User: The target is the bacterial regulatory protein ArsR, and the binder is an antibody Fv. Where do they meet?

Target sequence: MSPRRSSPKPQAKAKIFAALGDETRLSLLVRLSDGQRQSIAQLTEGSKLTRQAVTKHLRILERVRIVHSTRAGRESLFEFNPKPLDELKRYLDLVSERWDQTLSRLKSFVEINEE

Starting Fv: VH: QVQLVQSGAEVKKPGSSVKVSCKASGGSILFMTLHWVRQAPGQGLEYLGYIIPITDDTNYNEKFKGRVTITADKSTSTAYMELSSLRSEDTAVYYCARIDPEKRTGPFAYWGQGTMVTVSS VL: DVVMTQSPLSLPVTLGQPASISCRSSQSLLLSEEDTLLYWFQQRPGQSPRRLIYKASNRDSGVPDRFSGSGSGTDFTLKISRVEAEDVGVYYCMQSLNYPATFGQGTKLEIK

The predicted pose of the binder on its target:
């Protein structure tokens, strides 16, 4: 069993960004982030999409573990999994922090050398 | 704490339109579903529809389709509900509502204070 | 649309006594064994609705433990173990299984 495909490899993060780069998938994700598990039927009924389109988009999100499905009888119930996004957010914060540290080092260098 | 602050009461004539605002105080509405519900005087609650502000995706209760338009201004964290071709039966308090951002417990966790819209000649 | 039917519509109660409000849906609200998409709201006089119970039986944060929800399928109950003066208001059930969300007619709780 492969450990955590949402874990911090650069290629895995790029796939998460690609999965989020679609307005339909963002809308589905927001609906699922309300904290309710939802079936494909429920997500279809409250949307402008066909069942087939909803299924396709949910599988893309599931591939990158942003959503998780469980079986309840003959249905698949989907729910939001925040962990890959939390890891991505930490990665973006780290990148931003390194830029801030670079600017801080430059600022300190300038201040020291003024005299 | 998140609050939803709505615009003030309005009196409208039949056939006109009304636009009610709902502003998230102390936070953004960007990554949430924002719902609208109304309540006629002495009556129960009736669902109107939703918007997802980050994508402007909307869906309206079929009962109101063609008369209701829900929009959002992401820069001001404000959603709007516009109801056109007003009739006396549209007299109601209009509410916006949203999820709990920390506890993902489902819809309608927080409600605005309501906006009274009165339709009379 | 799913029809939500509450009873009683008017509920006079003596302070300190239990109260029970029934809600019946025209369709099952069961999504799965663990998820029943039924919600309870309280609306005090002159105020916005406040959610009390989510997914049939889970109390929202800050809701007193004298409130409890139960039921499954099509039959649901909100119970108040000891009614207090601040409990006066109208109580609504709501389903979110089938779009659009629909509410019961409301139950007005009053102190005798």
């Amino acid at each position: 069993m492969s450990p955590r495909r949402s874990s911090p490899k650069p290629q895995a993060k790029a796939k998460i960004f690609a999965a989020l780069g679609d307005e339909t998938r963002l809308s589905l994700l927001v609906r699922l982030s309300d904290g309710q598990r939802q079936s494909i039927a429920q997500l279809t009924e409250g949307s402008k999409l066909t069942r087939q389109a909803v299924t396709k988009h949910l599988r893309i999100l599931e591939r990158v573990r942003i959503v998780h499905s469980t079986r309840a009888g003959r249905e698949s119930l989907f729910e939001f999994n925040p962990k890959p996004l939390d890891e991505l957010k930490r990665y973006l914060d780290l990148v931003s922090e390194r830029w801030d540290q670079t600017l801080s080092r430059l600022k300190s260098f300038v201040e020291i050398n003024e005299e | 704490q998140v609050q939803l602050v709505q615009s003030g009461a309005e009196v409208k004539k039949p056939g006109s339109s009304v636009k009610v605002s709902c502003k998230a105080s102390g936070g953004s509405i960007l990554f949430m579903t924002l719902h609208w519900v109304r309540q006629a005087p002495g009556q129960g609650l009736e669902y109107l529809g939703y918007i997802i502000p980050i994508t402007d995706d909307t869906n309206y209760n079929e009962k109101f389709k063609g008369r209701v338009t829900i929009t959002a201004d992401k820069s001001t964290s404000t959603a709007y509900m516009e109801l056109s071709s007003l009739r006396s039966e549209d007299t109601a308090v209009y509410y916006c509502a949203r999820i709990d951002p920390e506890k993902r417990t489902g819809p309608f966790a927080y409600w605005g204070q309501g906006t009274m819209v009165t339709v009379s000649s | 649309d799913v029809v939500m039917t509450q009873s009683p519509l008017s509920l006079p109660v003596t302070l300190g006594q239990p109260a029970s409000i029934s809600c019946r849906s025209s369709q099952s609200l069961l999504l799965s064994e663990e998820d029943t998409l039924l919600y309870w709201f309280q609306q005090r006089p002159g105020q916005s609705p406040r959610r009390l119970i989510y997914k049939a039986s889970n109390r929202d944060s800050g809701v007193p433990d004298r409130f409890s929800g139960s039921g499954s399928g099509t039959d649901f109950t909100l119970k108040i173990s000891r009614v207090e003066a601040e409990d006066v208001g109208v109580y609504y059930c709501m389903q979110s299984l089938n779009y659009p969300a629909t509410f019961g007619q409301g139950t007005k709780l009053e102190i005798k």

Advisor: The site spans helical residues such as Ser27, Val30 and Glu45, and a loop including Asp34 to Arg37. Structures and binding effects alike are computed, not measured. Binder residues are marked HC or LC for heavy or light chain, unmarked ones are the target's, and numbering is sequential along each chain.

User: HC Ile54 in CDR-H2 grazes Val30. With HC Ile54Phe, is binding tightened or loosened?

Advisor: Greatly loosened, by the look of the prediction. The mutant has no reliable pose, so its contacts can't tell us why, though a rigid ring may not fit beside this helix.

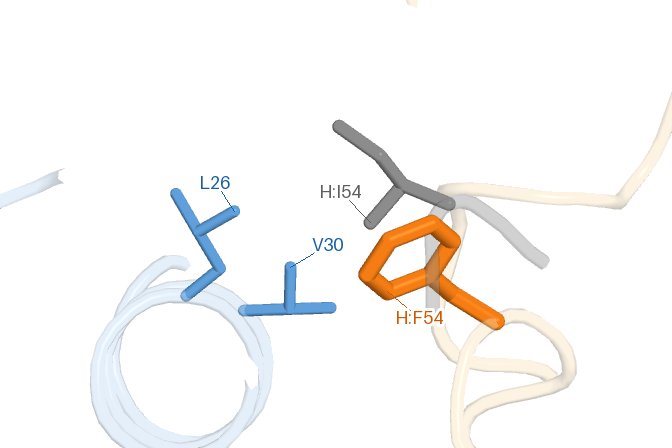
HC Ile54Phe near Leu26 and Val30, with the old side chain gray, the new one orange and target residues blue. In every panel, a dashed line is a polar contact in that particular model; a bond that most other predictions lack is treated as absent in the text.

User: HC Arg104 in CDR-H3 rests against Ser33 and Phe80. Is HC Arg104Glu harmful or helpful to the complex?

Advisor: Very harmful, as modelled. No convincing bound arrangement emerges. Reversing the charge near the acidic Asp34 could cause repulsion.

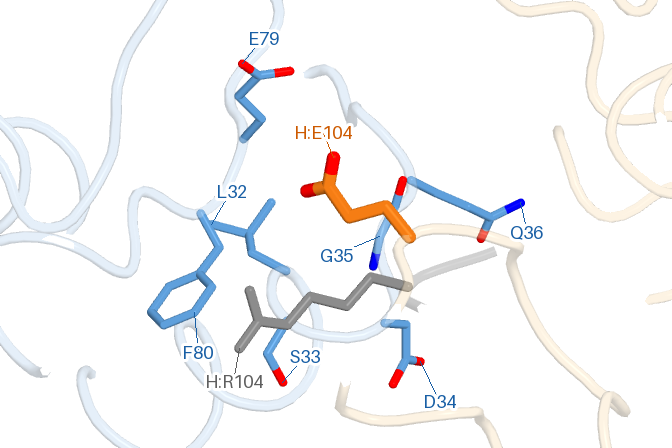
HC Arg104Glu with target Ser33, Asp34, Glu79 and Phe80.

User: LC Asn98 in CDR-L3 only brushes Glu45. How would LC Asn98Arg change the interaction?

Advisor: It is predicted to strengthen it, and this mutant becomes the incumbent, the design that further changes build on and are compared with. The arginine lies against Glu45 and forms a salt bridge, while HC Thr58 gains a hydrogen bond to Lys48. A longer, positive side chain probably suits this acidic spot.

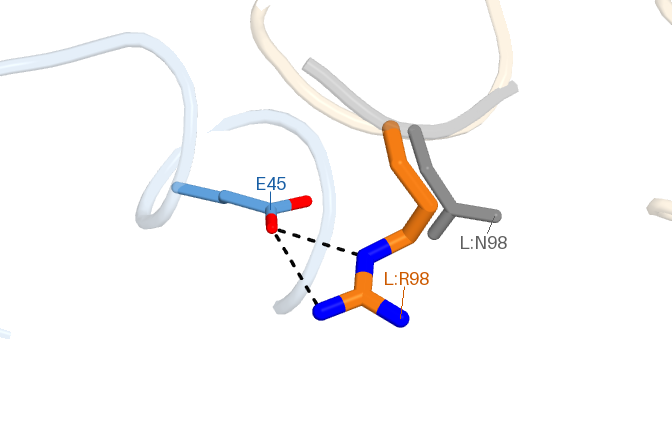
LC Asn98Arg beside target Glu45.

User: In the incumbent, HC Arg104 lies against Gly35. Does HC Arg104Trp tighten or loosen binding?

Advisor: It loosens it sharply in the model. The Fv can't be placed with confidence, perhaps because a broad indole can't follow the target loop as flexible arginine does.

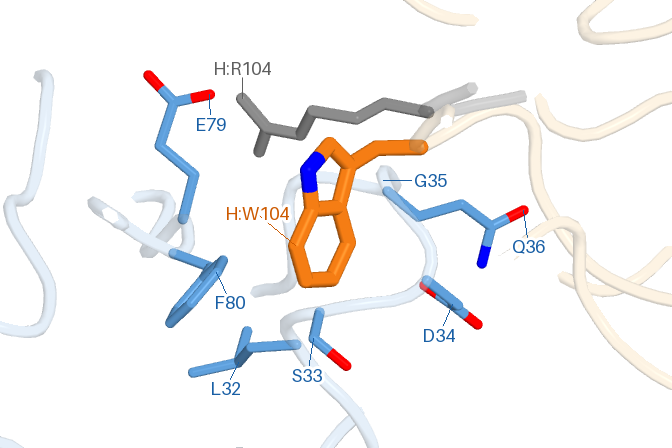
HC Arg104Trp with target Ser33, Asp34, Gly35 and Phe80.

User: HC Thr33 in CDR-H1 just reaches Val30 and Arg31. Is HC Thr33Leu harmful or helpful?

Advisor: Neither; it is computed to be roughly neutral, so the incumbent stays. Leucine only skims Val30, apparently burying too little extra surface to matter.

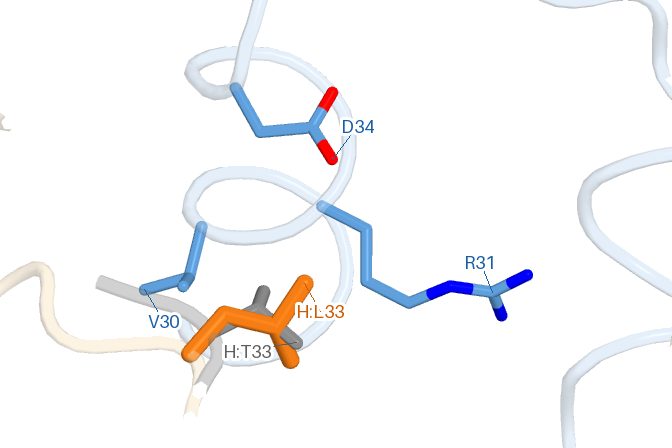
HC Thr33Leu near target Val30, Arg31 and Asp34.

User: How would HC Thr33Gln, replacing that same lightly engaged threonine, change the interaction?

Advisor: It likely wouldn't, by the prediction, and it isn't kept. Glutamine also just brushes Val30 and Arg31. Elsewhere, HC Thr105 gains a backbone hydrogen bond with Asp34 and LC Ser96 loses its bond to Gln36, possibly an even trade.

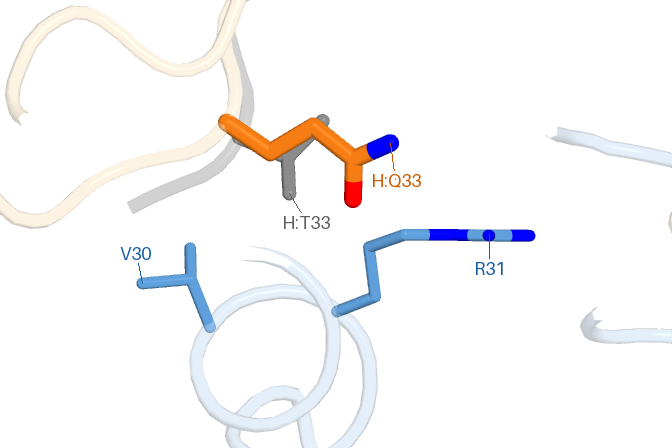
HC Thr33Gln near target Val30 and Arg31.

User: LC Ser96 in CDR-L3 hydrogen-bonds to Gln36 in the incumbent. With LC Ser96Leu, is binding tightened or loosened?

Advisor: Seemingly neither, as modelled, so serine stays. Leucine gives up that bond and grazes Gln42. The bond from HC Thr58 to Lys48 also goes, as does the packing of LC Tyr99 against Glu45 and Gly46. The contacts don't explain why these losses cost so little.

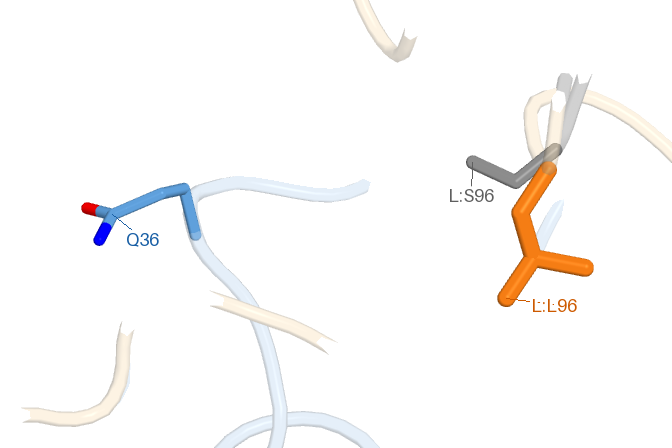
LC Ser96Leu beside target Gln36.

User: Back at HC Thr33, with its faint contact with Val30 and Arg31, is HC Thr33Phe harmful or helpful?

Advisor: Severely harmful, the prediction says. It yields no trustworthy pose. Since leucine and glutamine are tolerated, the ring's bulk and stiffness are the likely problem.

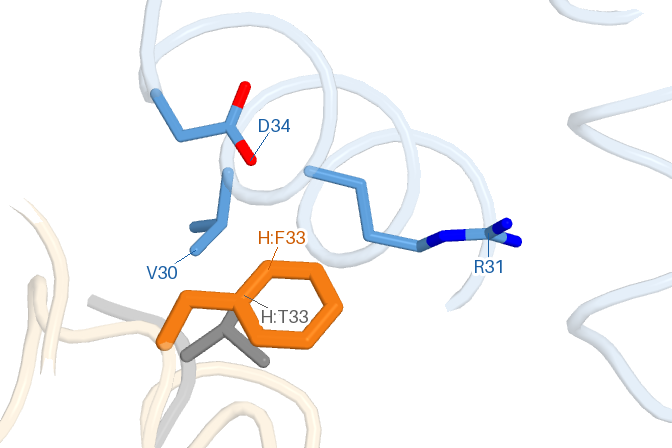
HC Thr33Phe with target Val30, Arg31 and Asp34.

User: LC Arg98 leans on Glu45 and pairs with its charge. How would LC Arg98Tyr change the interaction?

Advisor: It would be expected to weaken it greatly. The bound arrangement becomes uncertain. Tyrosine can't form the salt bridge, but the starting asparagine manages without one, so the ring may also fit poorly.

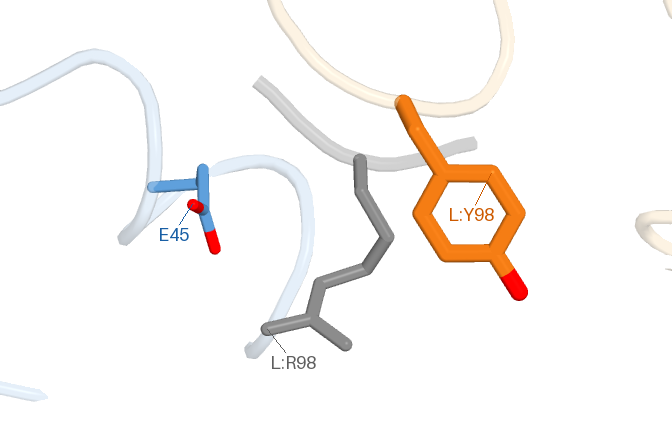
LC Arg98Tyr beside target Glu45.

User: HC Ile52 in CDR-H2 sits against Ser27, Val30 and Arg31, and LC Asp35 in CDR-L1 forms a salt bridge with Arg37. With HC Ile52Thr and LC Asp35Ser in view, and likewise HC Arg104 against Gly35 and LC Leu31 of CDR-L1 against Leu77, take the latter pair first: do HC Arg104Leu and LC Leu31Thr alone tighten or loosen binding?

Advisor: They loosen predicted binding a great deal. No dependable pose remains. HC Arg104Leu removes a positive charge and LC Leu31Thr shrinks a hydrophobic side chain, and either or both could be responsible.

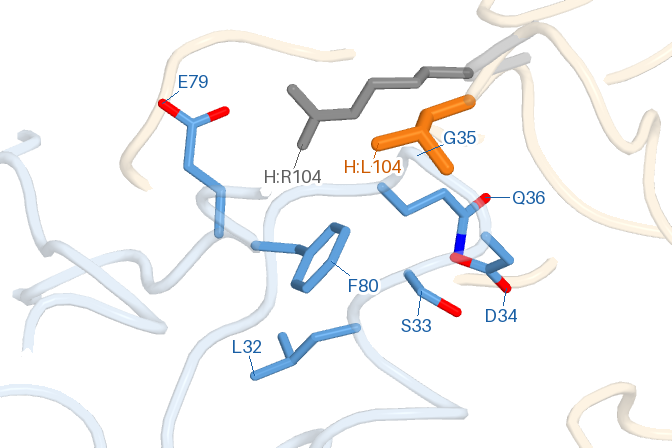
HC Arg104Leu with target Ser33, Asp34, Gly35 and Phe80.

User: And is the other pair, HC Ile52Thr at the helix contact with LC Asp35Ser at the Arg37 salt bridge, harmful or helpful?

Advisor: Very harmful in the calculation. The model can't settle on a complex. Threonine offers the helix less nonpolar surface and serine offers Arg37 no charge, both plausible costs, but this mutant can't separate them.

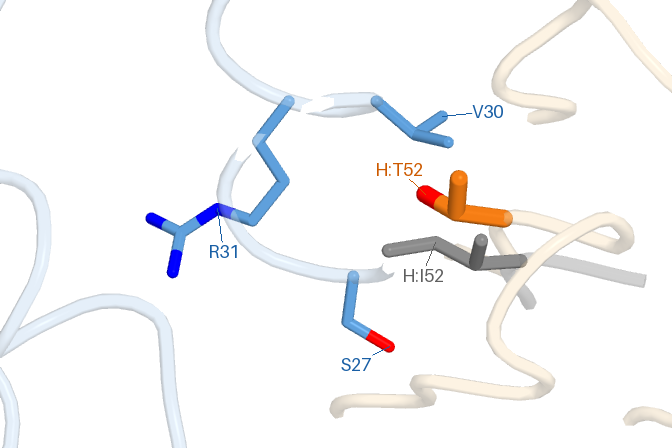
HC Ile52Thr with target Ser27, Val30 and Arg31.

User: HC Ile99 in CDR-H3 presses against Asp34. How would HC Ile99Gly change the interaction?

Advisor: It would strengthen it, according to the model, making this the incumbent. Glycine hardly meets Asp34, but HC Arg104 now contacts Asp34 and Pro82, and HC Thr105 bonds to Asp34 backbone to backbone. HC Thr58 loses its bond to Lys48. Removing a greasy, branched side chain beside an aspartate may let CDR-H3 settle against the target loop.

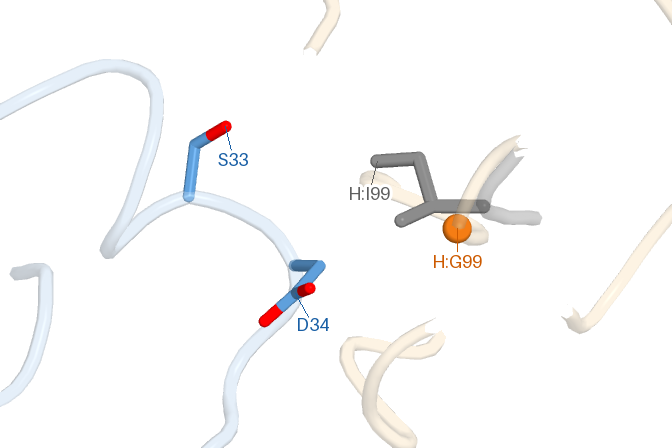
HC Ile99Gly near target Ser33 and Asp34.

User: HC Thr33 still grazes Val30 and Arg31, while LC Asn58 in CDR-L2 has no lasting target contact. With HC Thr33Leu and LC Asn58Glu, is binding tightened or loosened?

Advisor: Tightened, by the look of the prediction, and both changes join the incumbent. Leucine now nestles against Arg31, while the glutamate has no consistent partner. HC Thr33Leu alone is neutral in the earlier background, so the gain could reflect room left by HC Gly99, the added charge, or a combination.

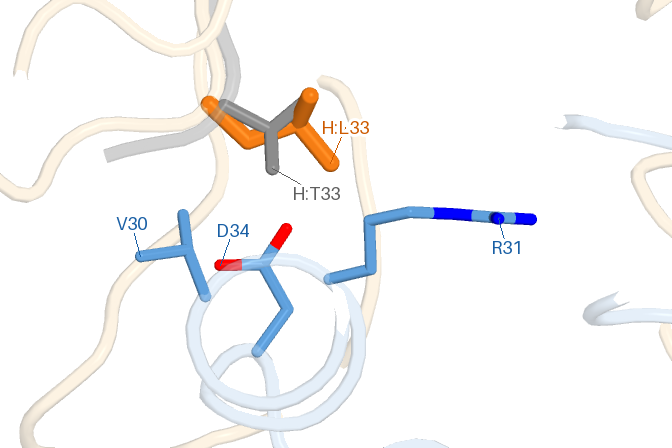
HC Thr33Leu with target Val30, Arg31 and Asp34.

User: HC Thr55 in CDR-H2 contacts Glu23 and Leu26 and hydrogen-bonds to Ser27. Is HC Thr55Phe harmful or helpful?

Advisor: Harmful, as computed. Phenylalanine lies against the same residues but can't make the hydrogen bond, and HC Asp57 loses its packing against Ser27. A small side chain with a hydroxyl seems to suit this spot better.

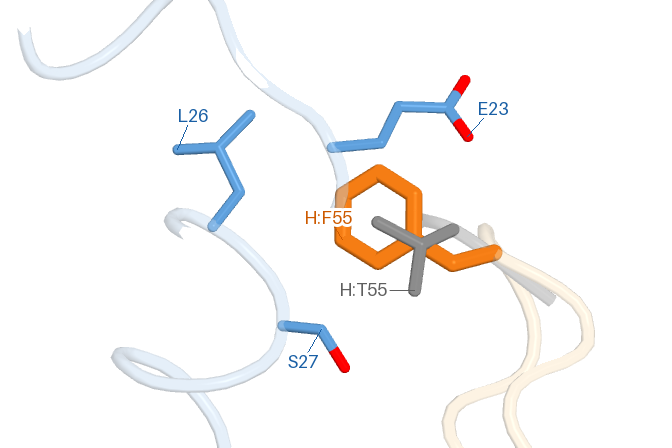
HC Thr55Phe with target Glu23, Leu26 and Ser27.

User: HC Arg104 now rests on Asp34, Gly35 and Pro82. How would HC Arg104Ile change the interaction?

Advisor: It is predicted to weaken it. Isoleucine contacts Ser33, Gly35 and Phe80, while Asp34 gains packing from HC Leu33 and hydrogen bonds from HC His35 and the HC Gly99 backbone. However, the bonds from HC Thr105 to Asp34 and LC Ser96 to Gln36 disappear. The gains may not make up for these and the missing positive charge.

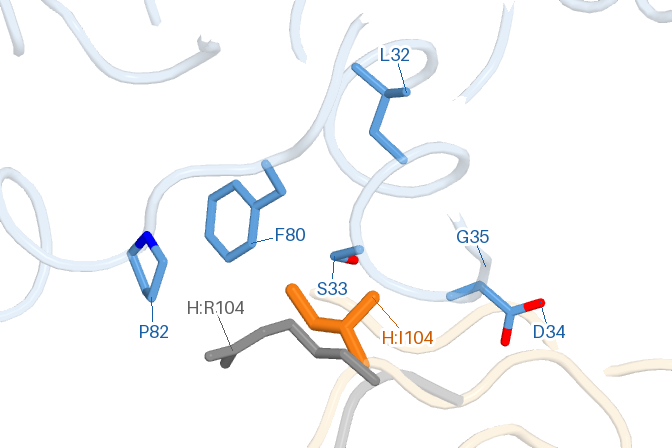
HC Arg104Ile with target Ser33, Asp34, Gly35, Phe80 and Pro82.

User: HC Gly99 scarcely meets Asp34. With HC Gly99Ile, is binding tightened or loosened?

Advisor: Loosened, going by the model, so glycine stays. Isoleucine presses on Asp34 again, and LC Ser96 loses its bond to Gln36. That bond is dispensable in other mutants, so crowding beside Asp34 is the likelier cause.

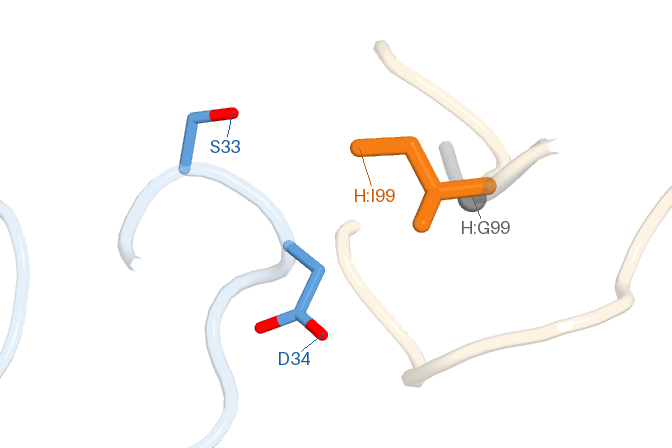
HC Gly99Ile near target Ser33 and Asp34.

User: Which design ranks best overall?

Advisor: The one carrying HC Thr33Leu, HC Ile99Gly, LC Asn58Glu and LC Asn98Arg. Its predicted binding is far better than the start's, and its interface is modelled with confidence.

Final Fv: VH: QVQLVQSGAEVKKPGSSVKVSCKASGGSILFMLLHWVRQAPGQGLEYLGYIIPITDDTNYNEKFKGRVTITADKSTSTAYMELSSLRSEDTAVYYCARGDPEKRTGPFAYWGQGTMVTVSS VL: DVVMTQSPLSLPVTLGQPASISCRSSQSLLLSEEDTLLYWFQQRPGQSPRRLIYKASERDSGVPDRFSGSGSGTDFTLKISRVEAEDVGVYYCMQSLRYPATFGQGTKLEIK

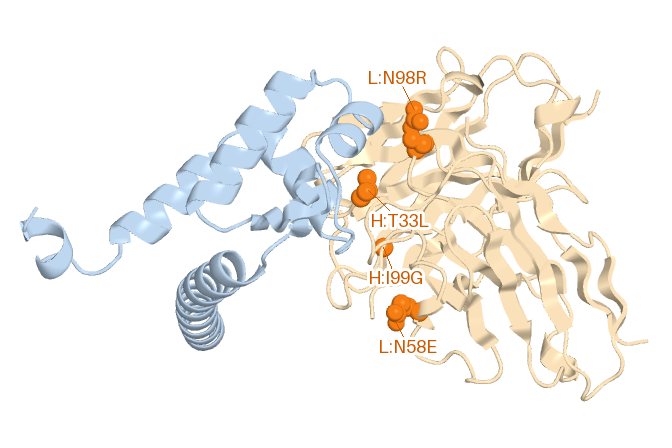
The whole final complex, with the target pale blue, the binder pale orange and side chains that differ from the start as orange spheres.

User: What does this target want from a binder?

Advisor: The predictions favor complementary charges: arginine at LC 98 for Glu45, and arginine at HC 104 along the Asp34 loop, where glutamate, tryptophan and isoleucine all fare worse. They favor glycine at HC 99, with the backbones of HC Thr105 and HC Gly106 bonding to Asp34, and a small hydroxyl-bearing residue at HC 55 for Ser27.

The best design also sets aliphatic HC Ile52 and HC Leu33 against the helix around Arg31, LC Leu31 against Leu77, and acidic LC Glu34 and LC Asp35 against Arg37, though no single change establishes their worth. Hydrogen bonds from LC Tyr39 to Gln36, and from HC Tyr50 and HC Asn59 to the Gly46 backbone, persist but are untested. Above all, the predictions favor keeping aromatic rings out of HC 33, 54, 55 and 104 and LC 98.